User: My target is zebrafish leucine-rich repeat-containing protein 39 (lrrc39): MTGVTVCCGTVNSIKALWETRIKKTKDDLKKEKEQKDRRAVGRLTGAWEDRIILAKLKEKIVTEEGRVILRIEKEEWKTLPPALVQLSQIQEWQLHRIGLQRIPRFISSFQSLIVLDLSRNSVTEIPKEIGKLTRLRELLLSYNRVSYVPEELGCCENLEKLELAMNRDLDELPTQLSNLKKLSHLDLSMNQFTTIPDCVVNLPSLEWLDMGSNILETLPDNIHRMEKLHTLWLPRNELEYLPDNISRMKSLDTLVLSKNKLRDIPPLMEGMSNLRFVNFRDNPLTYDVTLPDLNEDVEEEENDREMFGREFMNFYIQEARKRGSQNFTSVLNVMLEGVSETA

My starting nanobody is: EVQVVESGGGLVQPGGSLRLSCAASGFTFSSGFYTMAWYRQAPGNQHERVAIITSKGFTYYRDSVKGRFTISRDNAKNTGYLQMNSLKSEDTAVYYCATKYFKENGWRPALDYWGQGTQVTVSS

The predicted pose of the binder on its target:
């Protein structure tokens, strides 16, 4: 069986082979350079090594759809050499699974940078020099080790997409993040957030937010200030209640709340006319309800009705009203005159 | 394997104090990837989170205990604590220590490790 994983097994084997060949070549070149430098002590700088490294970096440059891209994948580069600055016209960095440990401070020299994709590395820090990248539209740092975001990121006035999923120590954001007037897509999933930060609620253009797999216990009462948000992913948190103001989120189309601790659904959510997909699966809802069966002539699968979720939500709200009224009436009647009631 | 064990529960009068301890084994709090939280469960209720300390050391509290309870951890002793002051009768519950573990290679944080619980009773 090819069970290491289909996506990792063959790629890892090929990667290991290429990495071995690359390492051997680099080791041979390094030994040769060291010997030359020893013979030429006092006459040479590191210029020869810089030219070799620059030539290797130039081999990683591709042009796609008019963009100059530095693409390195599954090749070990724990640090990036200063010679890279000579290629400052690069518009995208696509550096995946290279073991990169930090974003170099010389990143500020890359004024043409539009996309900085460093997903699946070991980056621990976003340098304040990131704020010099005023053309940056996408910063992708998912699956790294970032523990804080510098306030200077708020200077990236053209940033439209920020991904920081799976940065296991991340639990707060700087207030200056709300300065990102064009930010429409924010992924903060798989971190340690305990609430939605105020700076996120105050993002004026945010359309898509993922905070799944955090440790959220509550949502802010002012969540309705997110007027352009159409997609909100909150699965696998510890939400016990939703604020009533969630019903005022006029643009909300998709709301995922699976695997939380919700006991009830706010009744005013019935009126959310734009809400097309809502998911309450795996919550300890007070009432156990099942959607009525459809006629056999209906070809839609029952899972589709649950996946879209609006019908379930509305049915639950209606049933909760019926059962809540019956329970209250039954308790009052028992206290006054005693009346049996069906649960 | 990852384990946490609670201690320090007991009977106390209203207004009194207790300090709960959470001894960890199979991991270290100093790793930077573990949260530690205290939950409580009174009879007939579901677990509710009382306090949490994140891997960076930030603390968050349930409103009903804010100002009275303090969560902390001692990395040298690999132990977490919940200092409970000004105890009220509604604080009576079984208290559980729990931690979330995030595997280095992008594993989802769905793994929760819970202790067996320690009883806290507040009565005159």
């Amino acid at each position: 069986m090819t069970g290491v994983t289909v996506c990792c097994g063959t790629v890892n084997s090929i990667k290991a082979l290429w990495e071995t060949r690359i390492k051997k070549t680099k080791d041979d070149l390094k030994k040769e350079k060291e010997q030359k430098d020893r013979r030429a002590v006092g006459r040479l700088t590191g210029a020869w090594e810089d030219r070799i490294i620059l030539a290797k970096l130039k081999e990683k440059i591709v042009t796609e759809e008019g963009r100059v891209i530095l693409r390195i994948e599954k090749e070990e580069w724990k640090t990036l050499p200063p010679a890279l600055v000579q290629l400052s016209q690069i518009q995208e960095w696509q550096l995946h699974r290279i073991g990169l440990q930090r974003i170099p401070r010389f990143i500020s020299s890359f004024q043409s940078l539009i996309v900085l994709d460093l997903s699946r590395n070991s980056v621990t820090e976003i340098p304040k020099e990131i704020g010099k990248l005023t053309r940056l539209r996408e910063l992708l740092l998912s699956y790294n080790r970032v523990s804080y975001v510098p306030e200077e990121l708020g200077c990236c006035e053209n940033l439209e997409k920020l991904e920081l999923a799976m940065n296991r120590d991340l639990d707060e954001l700087p207030t200056q993040l709300s300065n990102l007037k064009k930010l429409s897509h924010l992924d903060l999933s798989m971190n340690q957030f305990t609430t939605i930060p105020d700076c996120v609620v105050n993002l004026p253009s945010l359309e898509w937010l993922d905070m799944g797999s955090n440790i959220l216990e509550t949502l802010p009462d002012n969540i309705h200030r997110m007027e352009k948000l159409h997609t909100l992913w909150l699965p696998r948190n510890e939400l016990e209640y939703l604020p009533d103001n969630i019903s005022r989120m006029k643009s909300l189309d998709t709301l995922v709340l699976s695997k939380n601790k919700l006991r009830d659904i706010p009744p005013l959510m019935e009126g959310m006319s734009n809400l097309r997909f809502v998911n309450f699966r795996d919550n300890p809802l007070t009432y156990d309800v099942t959607l009525p069966d459809l006629n056999e002539d209906v070809e839609e699968e029952e899972n589709d009705r649950e996946m879209f979720g609006r019908e379930f939500m509305n049915f639950y709200i209606q049933e909760a009203r019926k059962r809540g009224s019956q329970n209250f009436t039954s308790v009052l009647n028992v206290m006054l005159e005693g009346v049996s009631e069906t649960a | 394997e990852v384990q946490v064990v609670e201690s320090g529960g007991g009977l106390v009068q209203p207004g009194g104090s207790l300090r709960l301890s959470c001894a960890a084994s199979g991991f270290t709090f100093s790793s930077g990837f573990y949260t530690m939280a205290w939950y409580r469960q009174a009879p007939g209720n579901q677990h509710e989170r009382v306090a949490i300390i994140t891997s960076k050391g930030f603390t968050y509290y349930r409103d009903s205990v804010k100002g009275r309870f303090t969560i902390s951890r001692d990395n040298a002793k690999n132990t977490g604590y919940l200092q409970m002051n000004s105890l009220k009768s509604e604080d009576t519950a079984v208290y559980y220590c729990a931690t979330k573990y995030f595997k280095e290679n992008g594993w989802r944080p769905a793994l929760d490790y819970w202790g067996q619980g320690t009883q806290v009773t507040v009565s005159s």

How does it sit on the target?

Model: All structures and outcomes here are computed predictions, and real binding may differ. Numbering is sequential along each chain; the residues I name up to 124 are the binder's, and higher ones are the target's.

CDR2 faces acidic Asp169, Asp171 and Glu172, while CDR1 and CDR3 meet around Arg168. In the framework, Arg49 and Arg62 form salt bridges with a second acidic patch: Glu217, Glu238 and Glu240. Each trial modifies the running best, initially this design.

User: Any predicted binding benefit from Lys103Ser?

Model: Lys103 in CDR3 hydrogen-bonds to Arg168 through its backbone. The mutation brings a predicted benefit and is kept. Ser103 only grazes Met166 and Arg168, but Lys100 gains a salt bridge with Glu238 and Phe102 reaches Gln192. The shorter side chain may let the loop settle better.

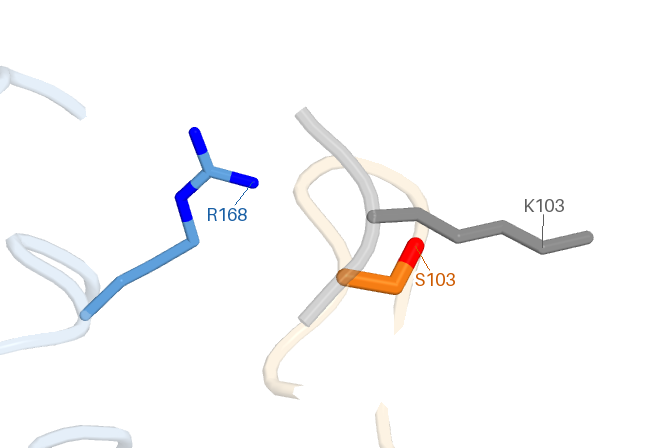
Lys103Ser near Arg168, with the old side chain gray, the new one orange and the target blue. Only one of the repeated predictions is pictured each time, with dashes for its possible hydrogen bonds; the text goes by what most predictions agree on, which may be fewer bonds.

User: I only have budget for variants expected to improve binding. Does Phe33Gln with Thr35Leu qualify?

Model: In CDR1, Phe33 rests against Arg168 and Asp169, and Thr35 against Gln192. The pair doesn't qualify; predicted binding goes down. Gln33 hardly reaches Arg168, and Leu35 adds contact with Ile215. Lys100 loses its salt bridge and Phe102 its backbone bond to Arg168, suggesting that CDR3 is displaced.

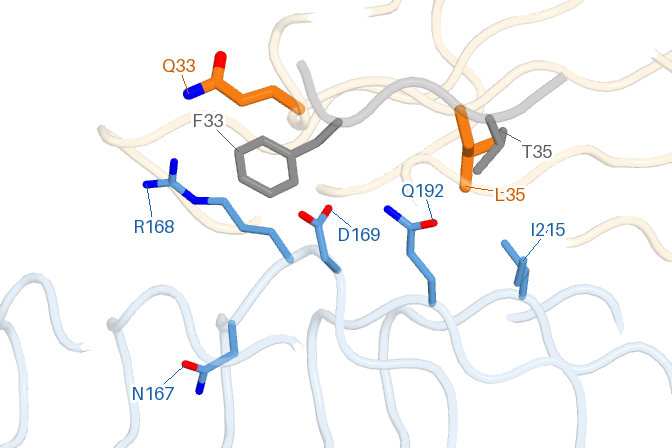
Phe33Gln and Thr35Leu with target Arg168, Asp169, Gln192 and Ile215.

User: Is the variant with Phe33Tyr and Lys56Leu predicted to bind weaker than the running best, or stronger?

Model: Phe33 touches Arg168 and Asp169; Lys56 in CDR2 bonds to Ser147's backbone and pairs with Asp171. Much weaker, the predictions say. No reliable pose emerges. Removing a positive charge beside an acidic patch is a plausible cause, though the tyrosine could contribute.

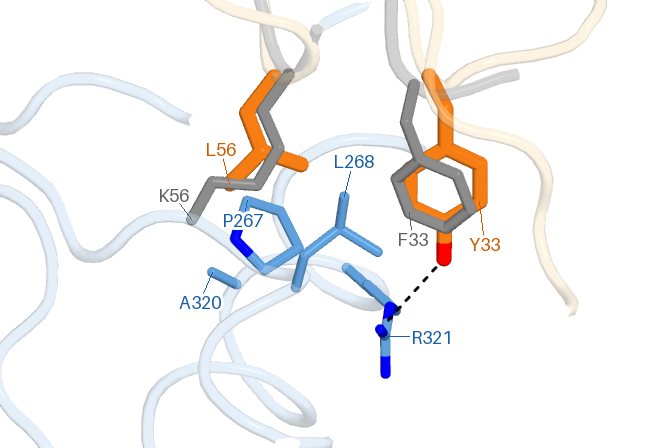
Lys56Leu and Phe33Tyr, with the old binder overlaid on the new pose, near target Pro267, Leu268 and Arg321.

User: Is Thr35Ala with Phe102Trp expected to be deleterious to binding?

Model: Both old residues touch Gln192, and Phe102 in CDR3 also holds Arg168. No, the pair is predicted to be highly advantageous and joins the running best. Trp102 keeps those contacts, adds Asn191 and Ile215, and hydrogen-bonds to Asn191's backbone. Ala35 only brushes Gln192. Tryptophan offers a broader ring and a hydrogen-bond donor, and alanine may make room for it, but their contributions aren't separated.

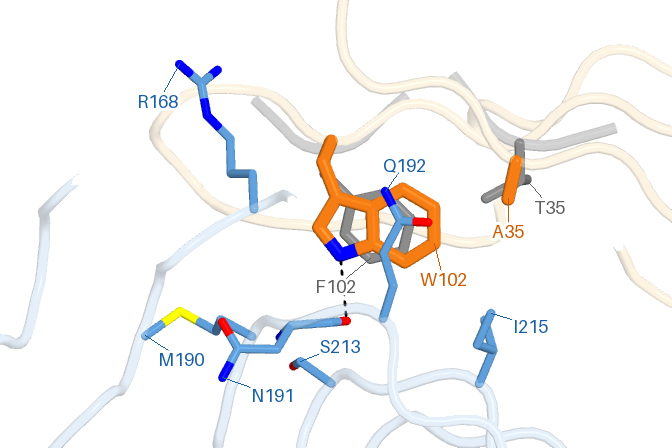
Phe102Trp and Thr35Ala with target Arg168, Asn191, Gln192 and Ile215.

User: Does modelled binding benefit from Ser55Leu with Tyr60Val?

Model: In CDR2, Ser55 hydrogen-bonds to Asp169 and Gln192; Tyr60 lies against Thr194 and Thr195 and bonds to Thr218. The pair is a large predicted liability. Leu55 touches Asp169 but retains only the backbone bond to Gln192, and Val60 reaches only Thr194. Thr54 and Phe58 also lose packing against Asp171. Leucine probably suits this polar spot poorly.

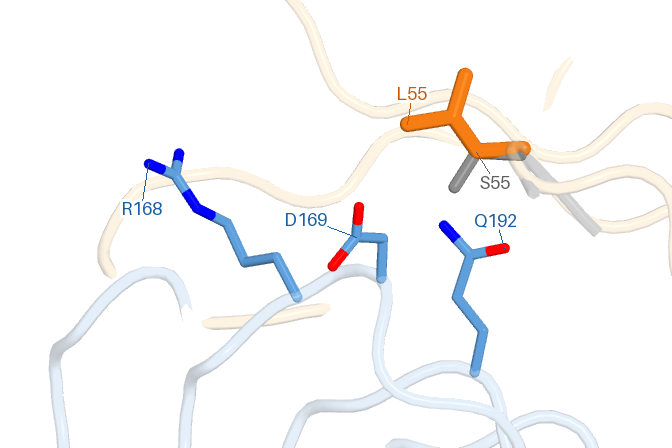
Ser55Leu with target Arg168, Asp169 and Gln192.

User: Does combining Phe33Asn, Tyr60Ser and Trp107Lys earn a place in my budget?

Model: Phe33 touches Arg168 and Asp169, Tyr60 those three threonines, and Trp107 in CDR3 covers Asn214, Ile215 and Glu238. It doesn't; modelled binding falls. Asn33 makes a backbone bond to Asp169 and Ser60 touches Thr194, but Lys107 finds no stable partner, and Trp102 loses its bond to Arg168. Losing Trp107's broad ring may be part of the cost.

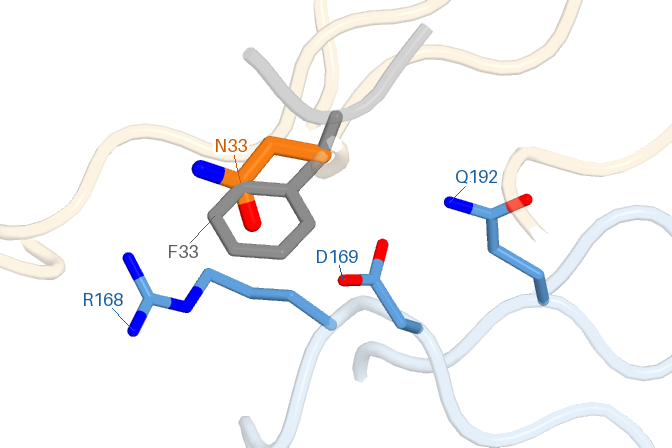
Phe33Asn with target Arg168, Asp169 and Gln192.

User: Is predicted binding weaker or stronger with Ala35His and Trp102Phe?

Model: Ala35 skims Gln192, while Trp102 spans Arg168, Asn191, Gln192 and Ile215. Far weaker binding is expected, with no dependable pose. Phenylalanine at 102 is compatible with docking in the starting design, so crowding by histidine may compound the loss of tryptophan.

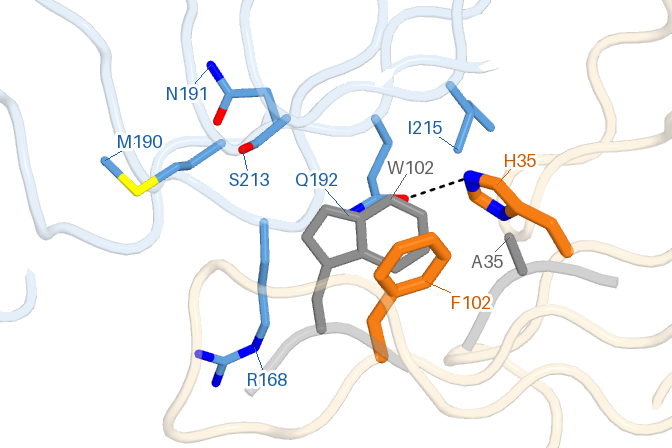
Trp102Phe and Ala35His with target Arg168, Asn191, Gln192 and Ile215.

User: Are Phe58Asn, Tyr60Asn and Asn105Leu together deleterious?

Model: Phe58 in CDR2 lies against Asp171 and Glu172, Tyr60 meets the threonines, and Asn105 in CDR3 grazes Met166 and Met190. No, they give a slight predicted advantage and are carried forward. Asn58 hydrogen-bonds to Asp171, Asn60 touches Thr194, and Leu105 brushes Met166. Lys56 gains a salt bridge with Glu172. A polar amide may suit the acidic patch better than a phenyl ring.

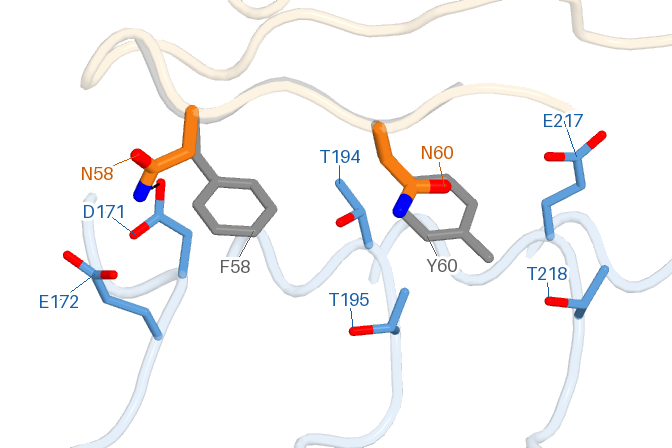
Tyr60Asn and Phe58Asn with target Asp171, Glu172, Thr194 and Thr218.

User: Any benefit from Phe33Glu with Trp107Leu?

Model: Phe33 leans on Arg168 and Asp169, and Trp107 on Asn214, Ile215 and Glu238. None; this is a major predicted liability. Glu33 forms salt bridges with Arg145 and Arg168, but Leu107 has no lasting contact and Trp102 loses its bond to Asn191. The new charge pairs apparently cannot offset those losses.

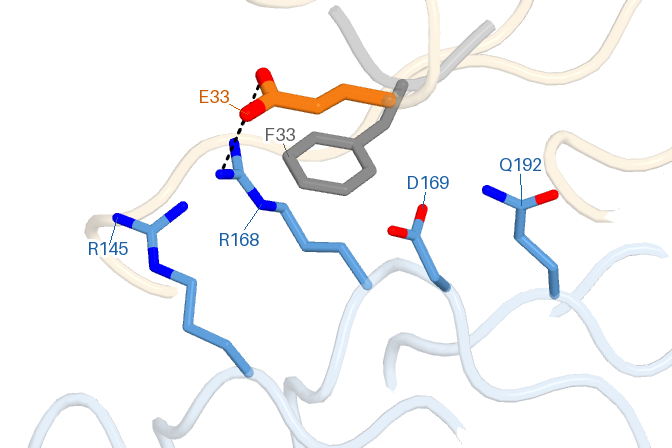
Phe33Glu with target Arg145, Arg168 and Asp169.

User: Does Glu104Trp with Ala110Asp qualify for my budget?

Model: In CDR3, Glu104 only skims Met166 and Arg168, and Ala110 has no consistent partner. It doesn't; predicted binding is about flat, so the running best stands. Trp104 makes only glancing contacts and Asp110 none that persist. Both positions seem peripheral.

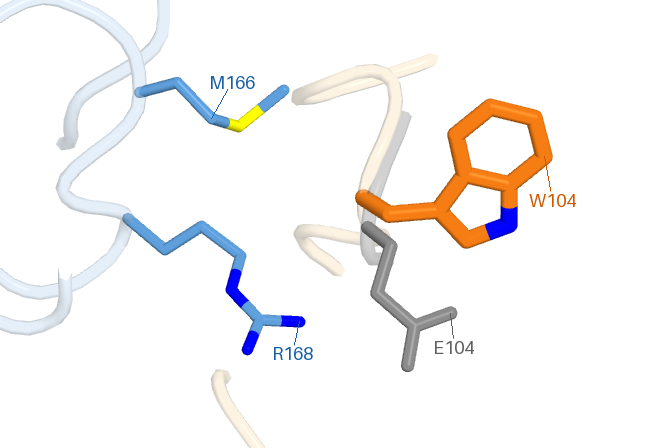
Glu104Trp with target Met166 and Arg168.

User: Would Ile52Gly, Asn58Phe and Leu105Asn make predicted binding weaker or stronger?

Model: Ile52 in CDR2 sits against Thr194 and Ile215, Asn58 bonds to Asp171, and Leu105 grazes Met166. Much weaker, by prediction, and the pose is uncertain. Two mutations restore residues present in earlier docked designs, so suspicion falls on glycine, which removes hydrophobic packing and loosens the backbone.

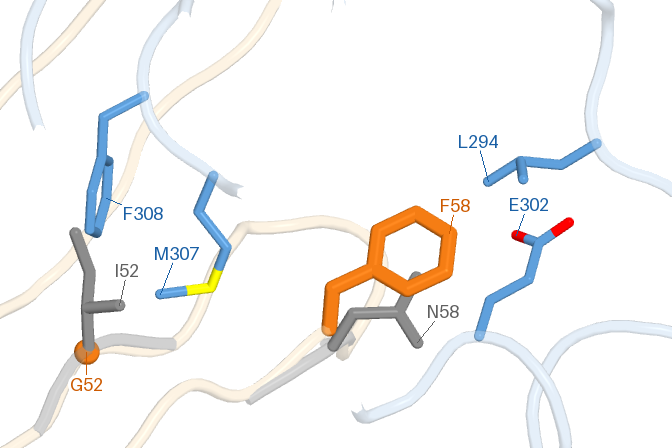
Asn58Phe and Ile52Gly, with the old binder overlaid on the new pose, near target Leu294, Met307 and Phe308.

User: Is Glu104Val with Ala110Asp deleterious?

Model: Glu104 lightly touches Met166 and Arg168, while Ala110 holds nothing steadily. No, the pair is roughly neutral in the predictions and isn't kept. Val104 grazes the same residues and Asp110 stays unengaged, again suggesting that little rests on them.

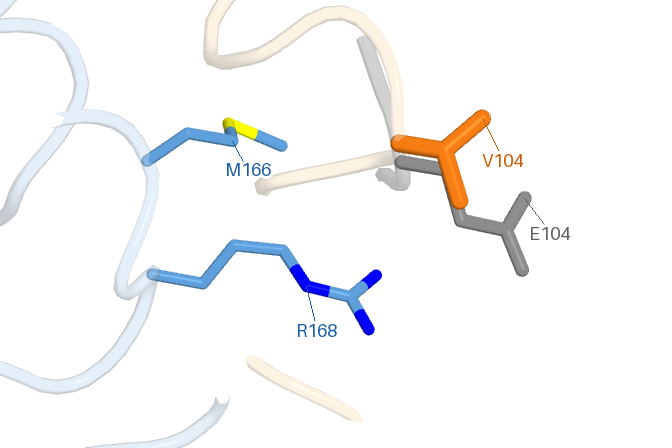
Glu104Val with target Met166 and Arg168.

User: Any expected binding benefit from Phe33Ser with Ala110Glu?

Model: Phe33 contacts Arg168 and Asp169; Ala110 lacks a regular partner. Yes, a slight predicted benefit, making this the running best. Ser33 stays against Arg168 and hydrogen-bonds to Asp169, while Lys56 gains packing against Ser147. Glu110 makes no stable contact, so the serine hydroxyl is the likelier explanation, though this trial doesn't isolate it.

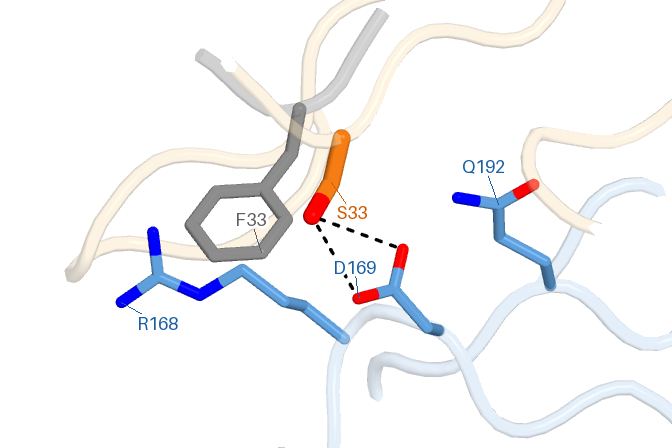
Phe33Ser with target Arg168, Asp169 and Gln192.

User: Is Lys56Asn with Trp107Gln worth my budget?

Model: Lys56 bonds to Ser147 and forms salt bridges with Asp171 and Glu172; Trp107 covers Asn214, Ile215 and Glu238. It isn't; predicted binding drops sharply. Asn56 bonds to the backbones of Ser147 and Asp169 but cannot form salt bridges, and Gln107 merely brushes Met166. Lost charge pairing and lost aromatic packing could both matter.

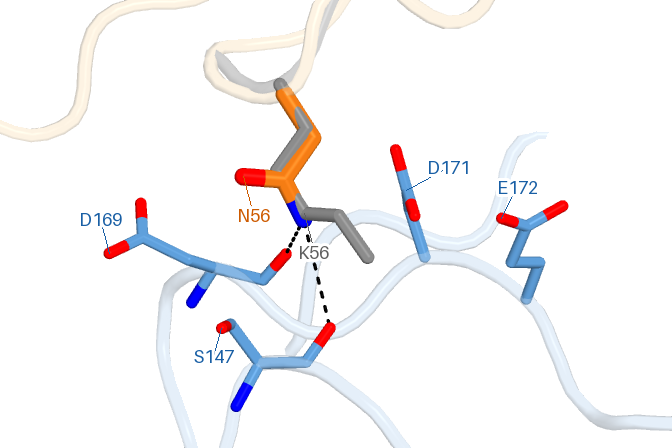
Lys56Asn with target Ser147, Asp169, Asp171 and Glu172.

User: Which design comes out best overall?

Model: The one carrying Phe33Ser, Thr35Ala, Phe58Asn, Tyr60Asn, Phe102Trp, Lys103Ser, Asn105Leu and Ala110Glu: EVQVVESGGGLVQPGGSLRLSCAASGFTFSSGSYAMAWYRQAPGNQHERVAIITSKGNTNYRDSVKGRFTISRDNAKNTGYLQMNSLKSEDTAVYYCATKYWSELGWRPELDYWGQGTQVTVSS

It is predicted to bind far better than the start, with a confidently modelled interface.

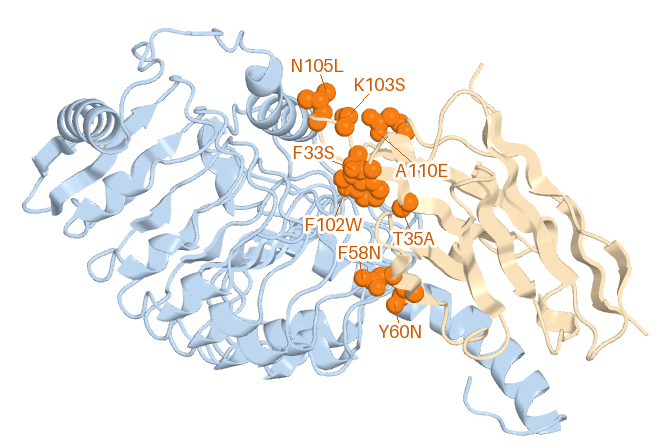
The final complex, with the target pale blue, the binder pale orange and side chains differing from the start as orange spheres.

User: What does this target want from a binder?

Model: The predictions favor broad aromatic rings in CDR3: Trp102 across Arg168, Asn191 and Gln192, paired with a small residue at 35, and Trp107 over Asn214 and Glu238. Both rings join hydrophobic Ile52 around Ile215.

Along Asp169, Asp171 and Glu172, they favor positive Lys56 and compact hydrogen-bonding side chains at 33, 54, 55 and 58. Arg49, Arg62 and Lys100 complement the other acidic patch, though no trial changes them. Serine is preferred to lysine at 103, while 104 and 110 appear tolerant.

They argue against bulk at 35, leucine at 55 or 56, glycine at 52, and replacing either tryptophan. Most of these preferences come from combined mutations, so each residue's share remains an inference.